The target is a DUF6285 domain-containing protein from Thermomonosporaceae.

Target sequence: MSPPHDAPDARELVAAVREFLERDVLGALHGGTRYHCLVAINVLGVVERELLLGAEHRERHRRRLAALGFADDASLAAALRSGALDDRYEEVKAALTAMVRDKLAVAAPGRADDDRPAGGGDGP

Starting binder sequence: MESFKELAKELFEKFYEDFYESFYDHVSKDPDISDEEFFESFKELFEKVYGPRSTDLLLNIYK

Computed backbone of the complex, before any changes:
């Protein structure tokens, strides 16, 4: 998938290690070591999703910054702190919210879609 | 400005909460550590691995 590298690609290699830990190692572990294995499995999942989604998310991020008039996070942050974008609050909020949603798709995929409790809101 | 600082704080807290809950659901299958050990471990992991990579813009706005 990612020339010049051969198959299996990095995502497939990471998945193989995560599956090994889940299937063959975890059940034999106890206490703190078992906890650390669960953490490792979670981190490998994050890496897999970063490899799968990262290029798309980086490009979307670039486009969001460009739509606001900025080339990078640092310049956007400085402009926000200075008040230069105070008259564009809703536009900035939408961009930052979408950015957090993309980050959650990698870090915590079950939470990427603003998963509020049903009793707490009106649907569309 | 102050409204963007509040927005950044709100979004950071949402990310932190959502990541915490997802992480807890994933690793709560380990009955041999206390809630305090779990929380301190999560906090360390978030601060060293996930937070800086995922929320640096929000923290930069807030501070």
């Amino acid at each position: 998938m990612s020339p010049p590298h051969d198959a299996p690609d990095a995502r497939e290699l990471v998945a193989a290690v995560r599956e090994f830990l889940e299937r063959d190692v975890l059940g034999a572990l106890h206490g703190g070591t078992r906890y650390h294995c669960l953490v490792a499995i979670n981190v490998l999942g994050v890496v897999e999703r970063e490899l799968l989604l990262g290029a798309e998310h980086r490009e979307r991020h670039r486009r969001r910054l460009a739509a606001l008039g900025f080339a990078d996070d640092a310049s956007l942050a400085a402009a926000l702190r200075s008040g230069a974008l105070d008259d564009r609050y809703e536009e900035v909020k939408a961009a930052l919210t979408a950015m957090v949603r993309d980050k959650l798709a990698v870090a915590a995929p079950g939470r990427a879609d603003d998963d509020r409790p049903a009793g707490g809101g009106d649907g569309p | 400005m102050e409204s963007f600082k509040e927005l950044a704080k709100e979004l950071f807290e949402k990310f932190y909460e959502d990541f915490y809950e997802s992480f807890y659901d994933h690793v709560s299958k380990d009955p041999d550590i206390s809630d305090e050990e779990f929380f301190e471990s999560f906090k360390e992991l978030f601060e060293k691995v996930y937070g800086p990579r995922s929320t640096d813009l929000l923290l930069n706005i807030y501070k």

Every structure and effect on binding reported here comes from computation, not from experiment.

## Mutant 1: I33Y+L45W

With I33Y+L45W, the complex is predicted to form about as readily, and the starting design remains the running best. Binder loop residue 33 loses its packing against target Y35, while the larger W45 in helix 2 shifts from target V39 to V43. New contacts, including a salt bridge from binder D30 to target R34, may offset the loss.

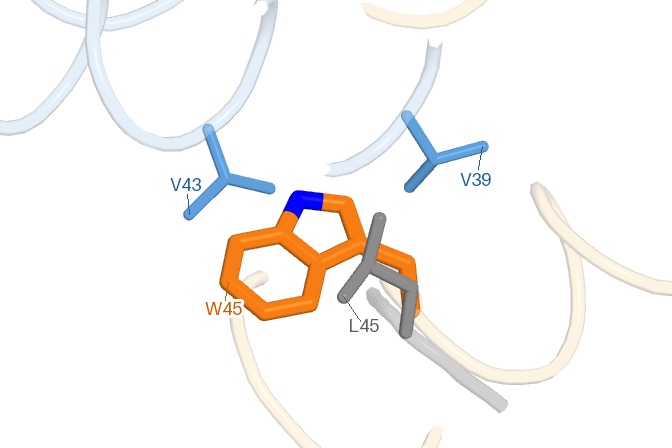
L45W beside target V39 and V43, with the old side chain gray, the new one orange and target residues blue. Only one of the repeated predictions is pictured each time, with dashes for its possible hydrogen bonds; the text counts only contacts that most of the models share.

## Mutant 2: F4L+K14F

For F4L+K14F, the predicted affinity declines. In binder helix 1, L4 retains the contacts with target L80, L85, Y89 and V92 but loses D86, while F14 gains target V100 and L104. Packing lost at binder D32, L45 and L57 may outweigh that gain.

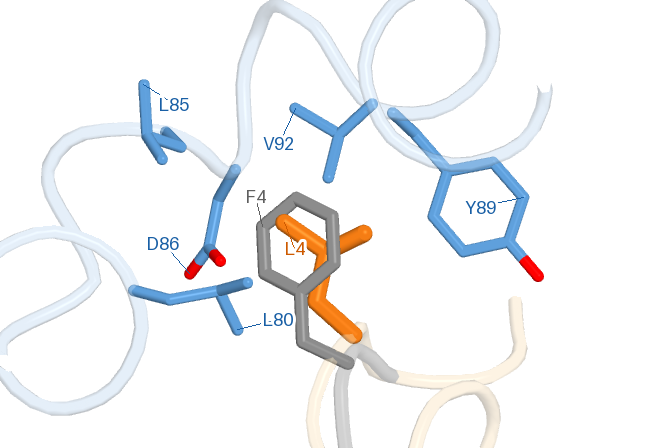
F4L among target L80, L85, D86, Y89 and V92.

## Mutant 3: F4M+F23Y

F4M+F23Y is expected to bind on par with the running best and is not retained. The flexible, nonpolar M4 keeps the same target contacts as leucine did, and Y23 in helix 1 adds a hydrogen bond to target Y35. Gains and losses appear to balance, as the salt bridge from binder R53 to target E50 disappears.

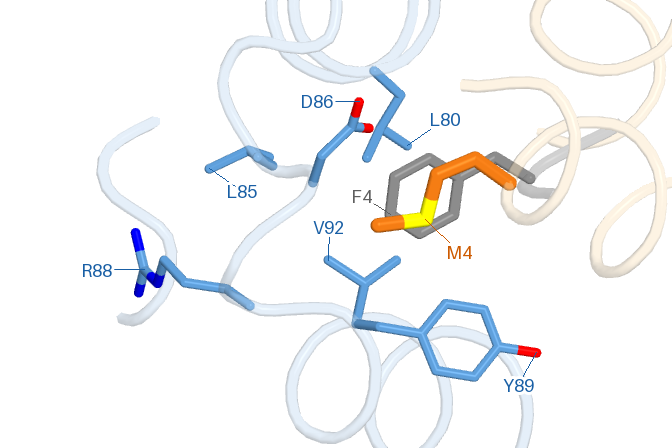
F4M among target L80, L85, D86, R88, Y89 and V92.

## Mutant 4: F19Y+S54H

The result for F19Y+S54H is that modelled binding holds steady, and neither change is kept. Y19 in helix 1 rests on target A107 as phenylalanine did. Loop residue H54 keeps its backbone hydrogen bond to target K103 and adds packing on K103, V106 and A107, perhaps offset by contacts lost at binder L57 and N60.

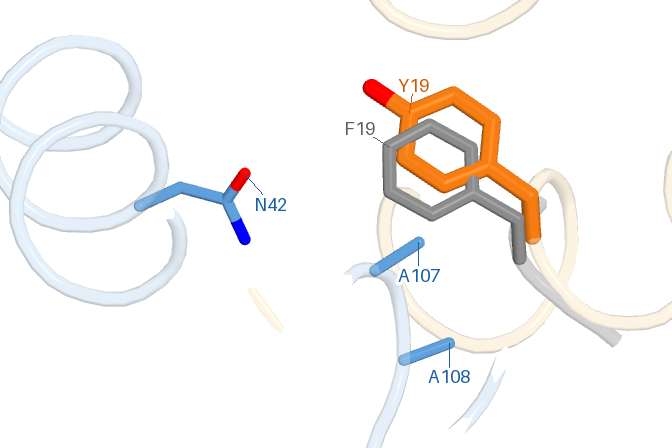
F19Y near target N42, A107 and A108.

## Mutant 5: F42H+Y50W+L58Y

The predicted grip of F42H+Y50W+L58Y is looser than that of the running best. In helix 2, H42 engages target Y35 more fully and W50 moves from target V46 to V43. In helix 3, Y58 replaces a marginal contact with packing on target L96, V100 and K103. Binder S41 loses its hydrogen bond to target Y35, but the contacts do not clearly explain the decline.

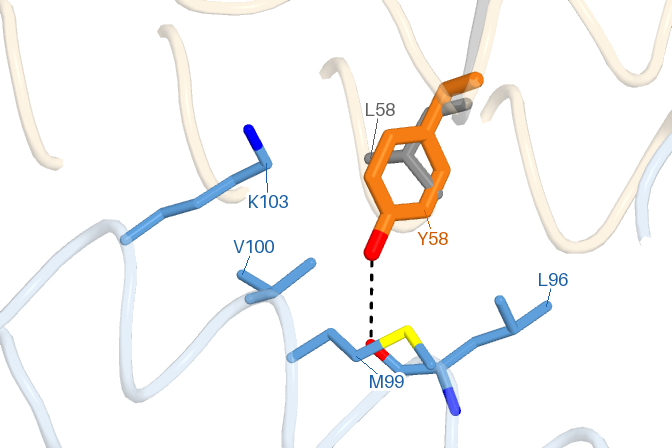
L58Y beside target L96, M99, V100 and K103.

## Mutant 6: L11I+V27A+L45I

With L11I+V27A+L45I, the complex is predicted to form far less readily, and no reliable structure emerges. Previously, binder L11 touches target L96 and V100, binder V27 touches Y35 and L38, and binder L45 touches V39. All three replacements are nonpolar, suggesting that size and branching matter as well as hydrophobicity.

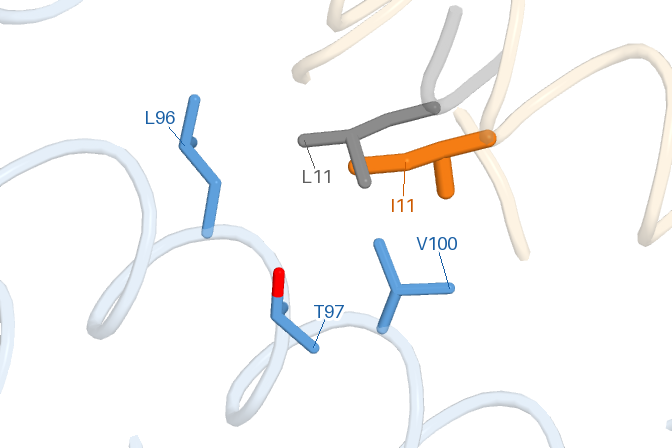
L11I near target L96, T97 and V100.

## Mutant 7: S22E+S41T

For S22E+S41T, the computed affinity improves, making this the running best. E22 in helix 1 keeps the contact with target A108 and adds a hydrogen bond to the target G110 backbone, plausibly through its longer reach. T41 in helix 2 still lies against target Y35, here without serine's hydrogen bond. Neither change is tested alone.

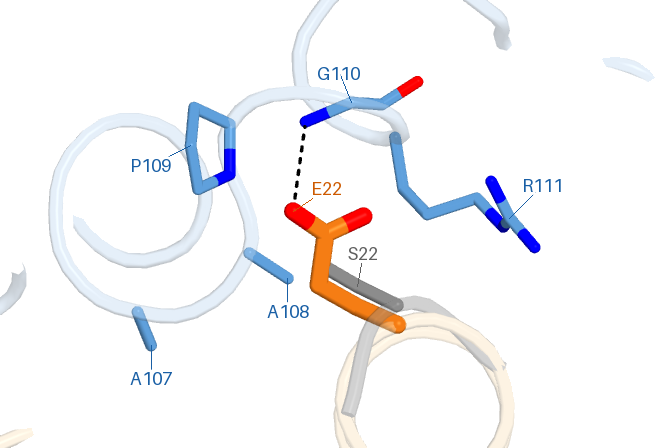
S22E beside target residues A107 to R111.

## Mutant 8: L7A+F15L+L58T

L7A+F15L+L58T is expected to bind far more loosely than the running best, and its placement is uncertain. Beforehand, binder L7 covers target Y89, K93 and L96, binder F15 covers K103, L104 and A107, and binder L58 only grazes V100. Shrinking all three probably strips away hydrophobic packing along this target helix.

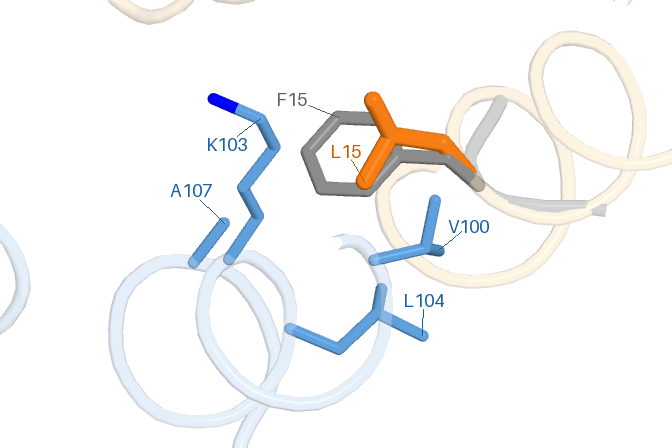
F15L near target V100, K103, L104 and A107.

## Mutant 9: D30R+F38K

The result for D30R+F38K is that predicted binding deteriorates sharply, leaving no dependable model of the complex. Binder loop residue D30 originally just brushes the target around R34, while F38 in helix 2 lies against target Y35. Arginine may be repelled by R34, and lysine puts a charge where an aromatic ring had packed.

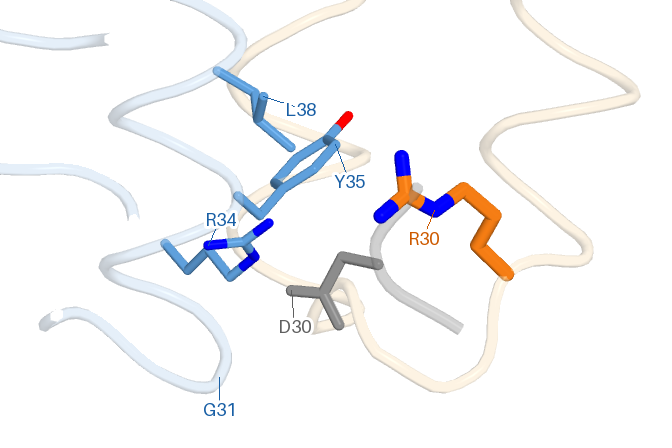
D30R overlaid on the earlier pose, near target G31, R34, Y35 and L38.

## Mutant 10: F4W+D25N+I61R

The modelled grip of F4W+D25N+I61R is far looser than before, with no trustworthy bound arrangement. W4 may crowd the pocket around target L80 and Y89, and N25 lacks the charge that pairs binder D25 with target R111. R61 in helix 3 brings a charge to the nonpolar patch of target A77, L80 and L96. Any of these could be responsible.

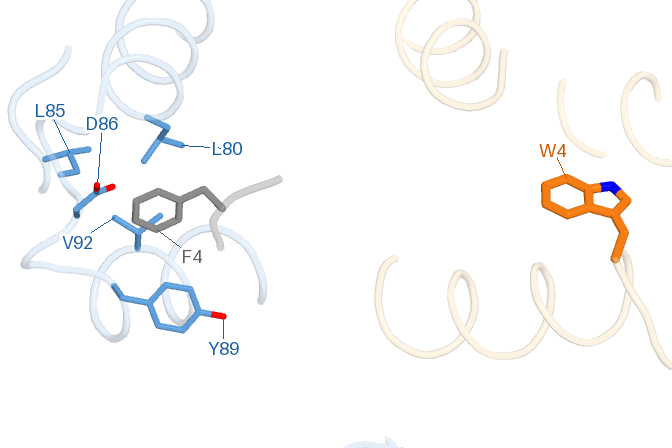
F4W overlaid on the earlier pose, among target L80, L85, D86, Y89 and V92.

## Mutant 11: E21P+E22D

With E21P+E22D, the complex is predicted to form less readily. P21 gives up a salt bridge to target R111 and, lacking a backbone NH, may distort binder helix 1. The shorter D22 touches R111 but loses both the packing on target A108 and the hydrogen bond to G110.

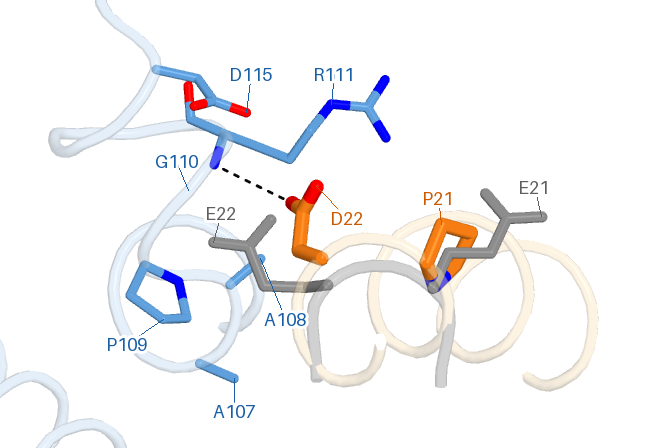
E21P+E22D beside target residues A107 to R111 and D115.

## Mutant 12: L11Q+I33M

For L11Q+I33M, the predicted affinity declines. Q11 keeps target V100 but trades packing on target L96 and T97 for a hydrogen bond to T97, while M33 preserves the contact with target Y35. A polar amide probably suits this largely nonpolar surface less well than leucine, although its effect is not isolated.

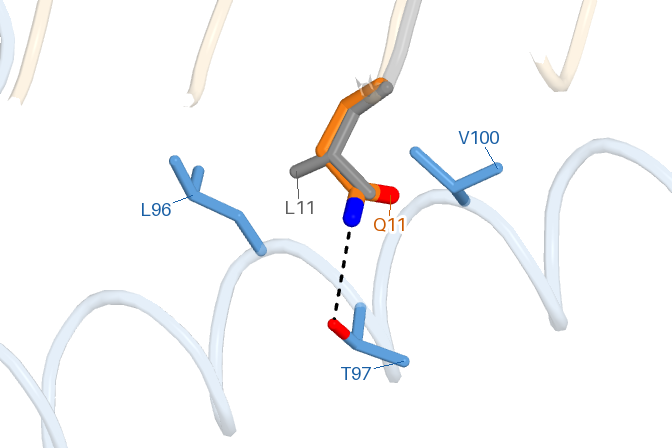
L11Q beside target L96, T97 and V100.

## Mutant 13: E2L+D18L+N60L

E2L+D18L+N60L is expected to bind more tightly than the running best and replaces it. Near the binder's N terminus, L2 gains a backbone hydrogen bond to target Y89. L18 in helix 1 keeps target L104 and R111 and adds D114, where removing a negative charge may ease repulsion. L60 in helix 3 shifts from target A77 to D73 and A74, keeping only its backbone hydrogen bond to R81. Binder E10 and K14 also reach target G119 and R116, respectively, so the gain may be spread widely.

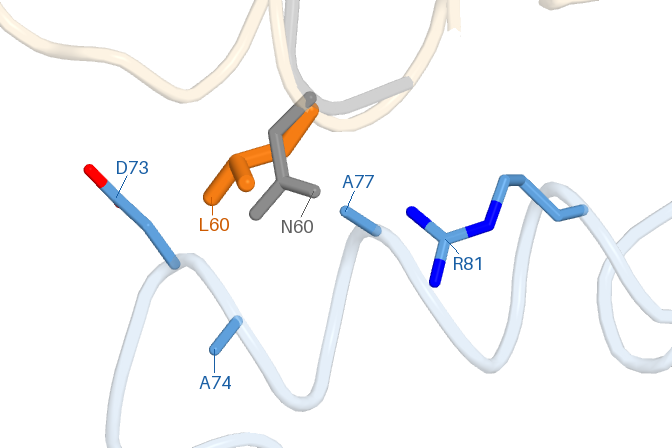
N60L near target D73, A74, A77 and R81.

## Mutant 14: F4Y+E22P

The result for F4Y+E22P is that computed binding deteriorates severely, and the binder cannot be placed with confidence. Y4 adds a hydroxyl where phenylalanine meets target L80, L85, Y89 and V92. P22 removes the carboxylate that bonds to target G110 and now also R111, and it may kink helix 1.

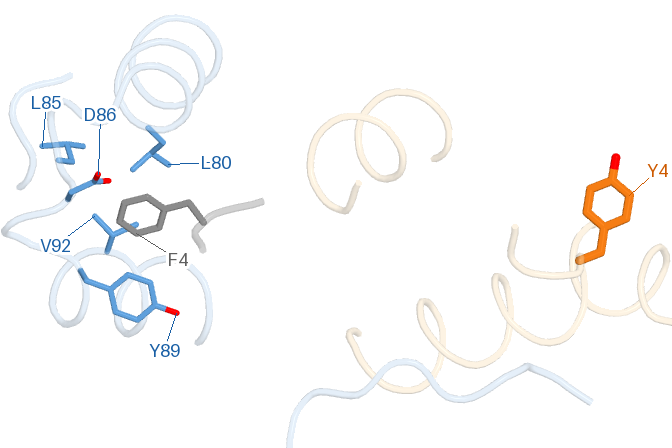
F4Y overlaid on the earlier pose, among target L80, L85, D86, Y89 and V92.

## Mutant 15: Y20D+S54D+I61V

The predicted grip of Y20D+S54D+I61V is much looser, and its geometry is unresolved. In the running best, binder Y20 touches target P124, binder S54 skims K103, and binder I61 sits on A77, L80 and L96. Lost nonpolar bulk or the two added charges could account for the drop.

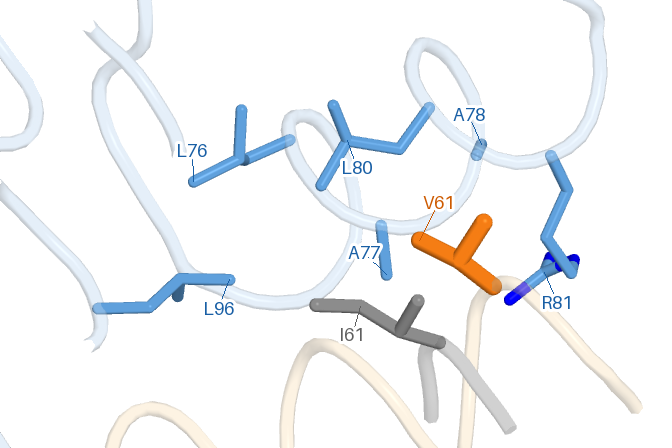
I61V overlaid on the earlier pose, near target A77, L80, R81 and L96.

## Mutant 16: F19Y+D25E

With F19Y+D25E, the complex is predicted to form more readily, and this mutant becomes the running best. Both helix 1 positions keep their target partners, with Y19 on A107 and E25 paired with R111. Binder L58 gains target L96 while two other contacts lapse, so the contacts offer no clear explanation. F19Y gave no net gain alongside S54H, which hints at a role for the longer glutamate without establishing it.

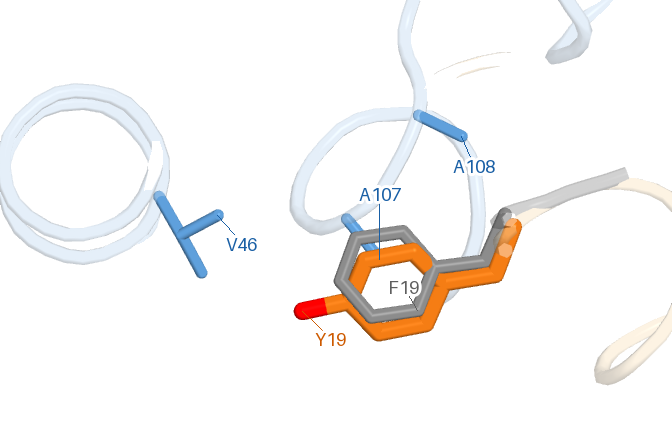
F19Y near target V46, A107 and A108.

## Mutant 17: E25Y+T41F

For E25Y+T41F, the modelled affinity declines. Y25 loses the salt bridge to target R111 and finds no stable substitute. F41 still meets target Y35 and V39 but cannot make the hydrogen bond to Y35 that T41 has in the running best. Binder K14 and E22 also lose hydrogen bonds, pointing to a depleted polar network.

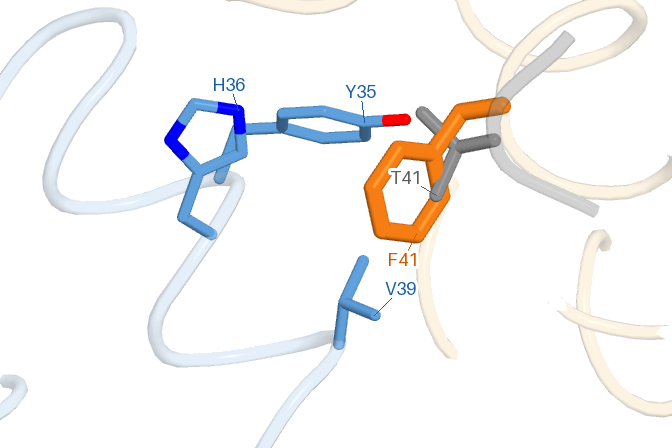
T41F beside target Y35, H36 and V39.

## Mutant 18: V27T+R53G

V27T+R53G is expected to bind far more loosely than the running best and yields no reliable complex. Threonine puts a hydroxyl where binder V27 nestles against target Y35, L38, V39 and N42. Binder R53 has no lasting target contact, but glycine could make its loop too flexible.

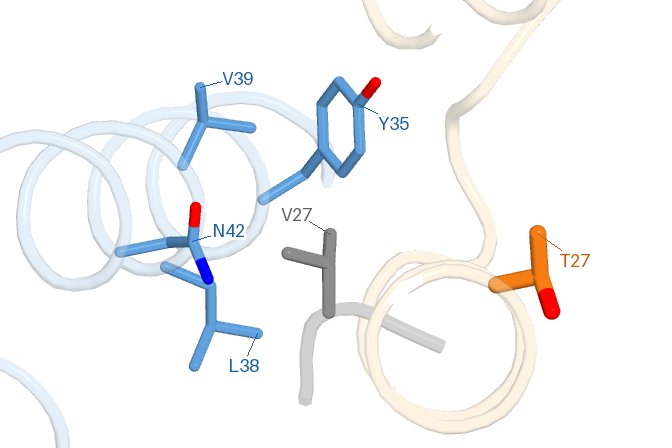
V27T overlaid on the earlier pose, near target Y35, L38, V39 and N42.

## Mutant 19: V27T+S28A+S54A

The result for V27T+S28A+S54A is that predicted binding deteriorates greatly, again without a credible bound structure. Neither binder serine has a stable target contact in the running best. Disturbed packing at position 27 is therefore the likeliest cause shared with mutant 18, though V27T is never tested alone.

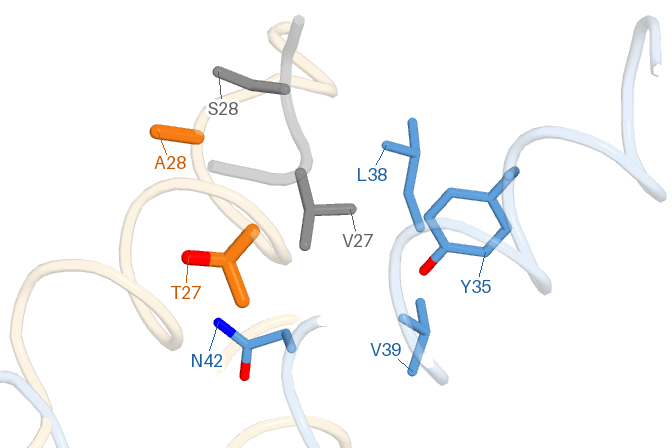
V27T+S28A overlaid on the earlier pose, near target Y35, L38, V39 and N42.

## Overall best design

Mutant 16 is the overall best. It carries E2L+D18L+F19Y+S22E+D25E+S41T+N60L and is predicted to bind far better than the starting design, with a confidently modelled interface.

Final sequence: MLSFKELAKELFEKFYELYYEEFYEHVSKDPDISDEEFFETFKELFEKVYGPRSTDLLLLIYK

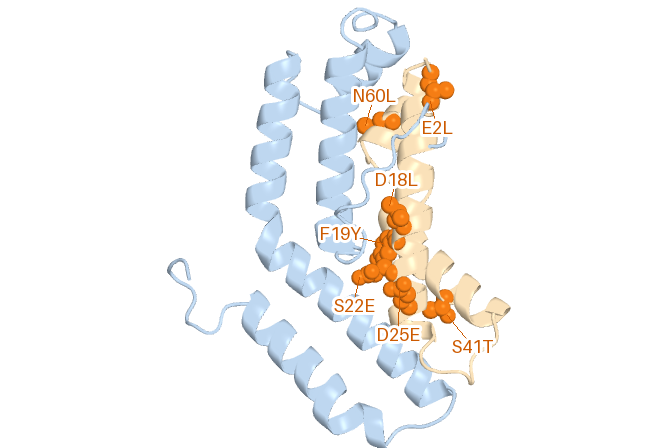
The final complex, with the target pale blue, the binder pale orange and side chains that differ from the start as orange spheres.

## What the predictions favor

Because every mutant combines changes, preferences at single positions are inferences. The predictions favor a hydrophobic face of binder F4, L7, L11, F15, L18, L57 and I61 against the target surface from L76 to A107. Methionine appears tolerable at binder position 4. A second patch, around target Y35 and V39, is served by nonpolar binder V27, aromatic F23 and F38, and a small hydroxyl-bearing residue at 41. At the target loop holding G110 and R111, the models favor glutamates at binder positions 21, 22 and 25.

The predictions argue against shrinking the hydrophobic anchors, adding polarity or charge at binder positions 11, 27, 38 and 61, or enlarging F4. They also disfavor proline in helix 1 and removal of the acidic side chains that face target R111.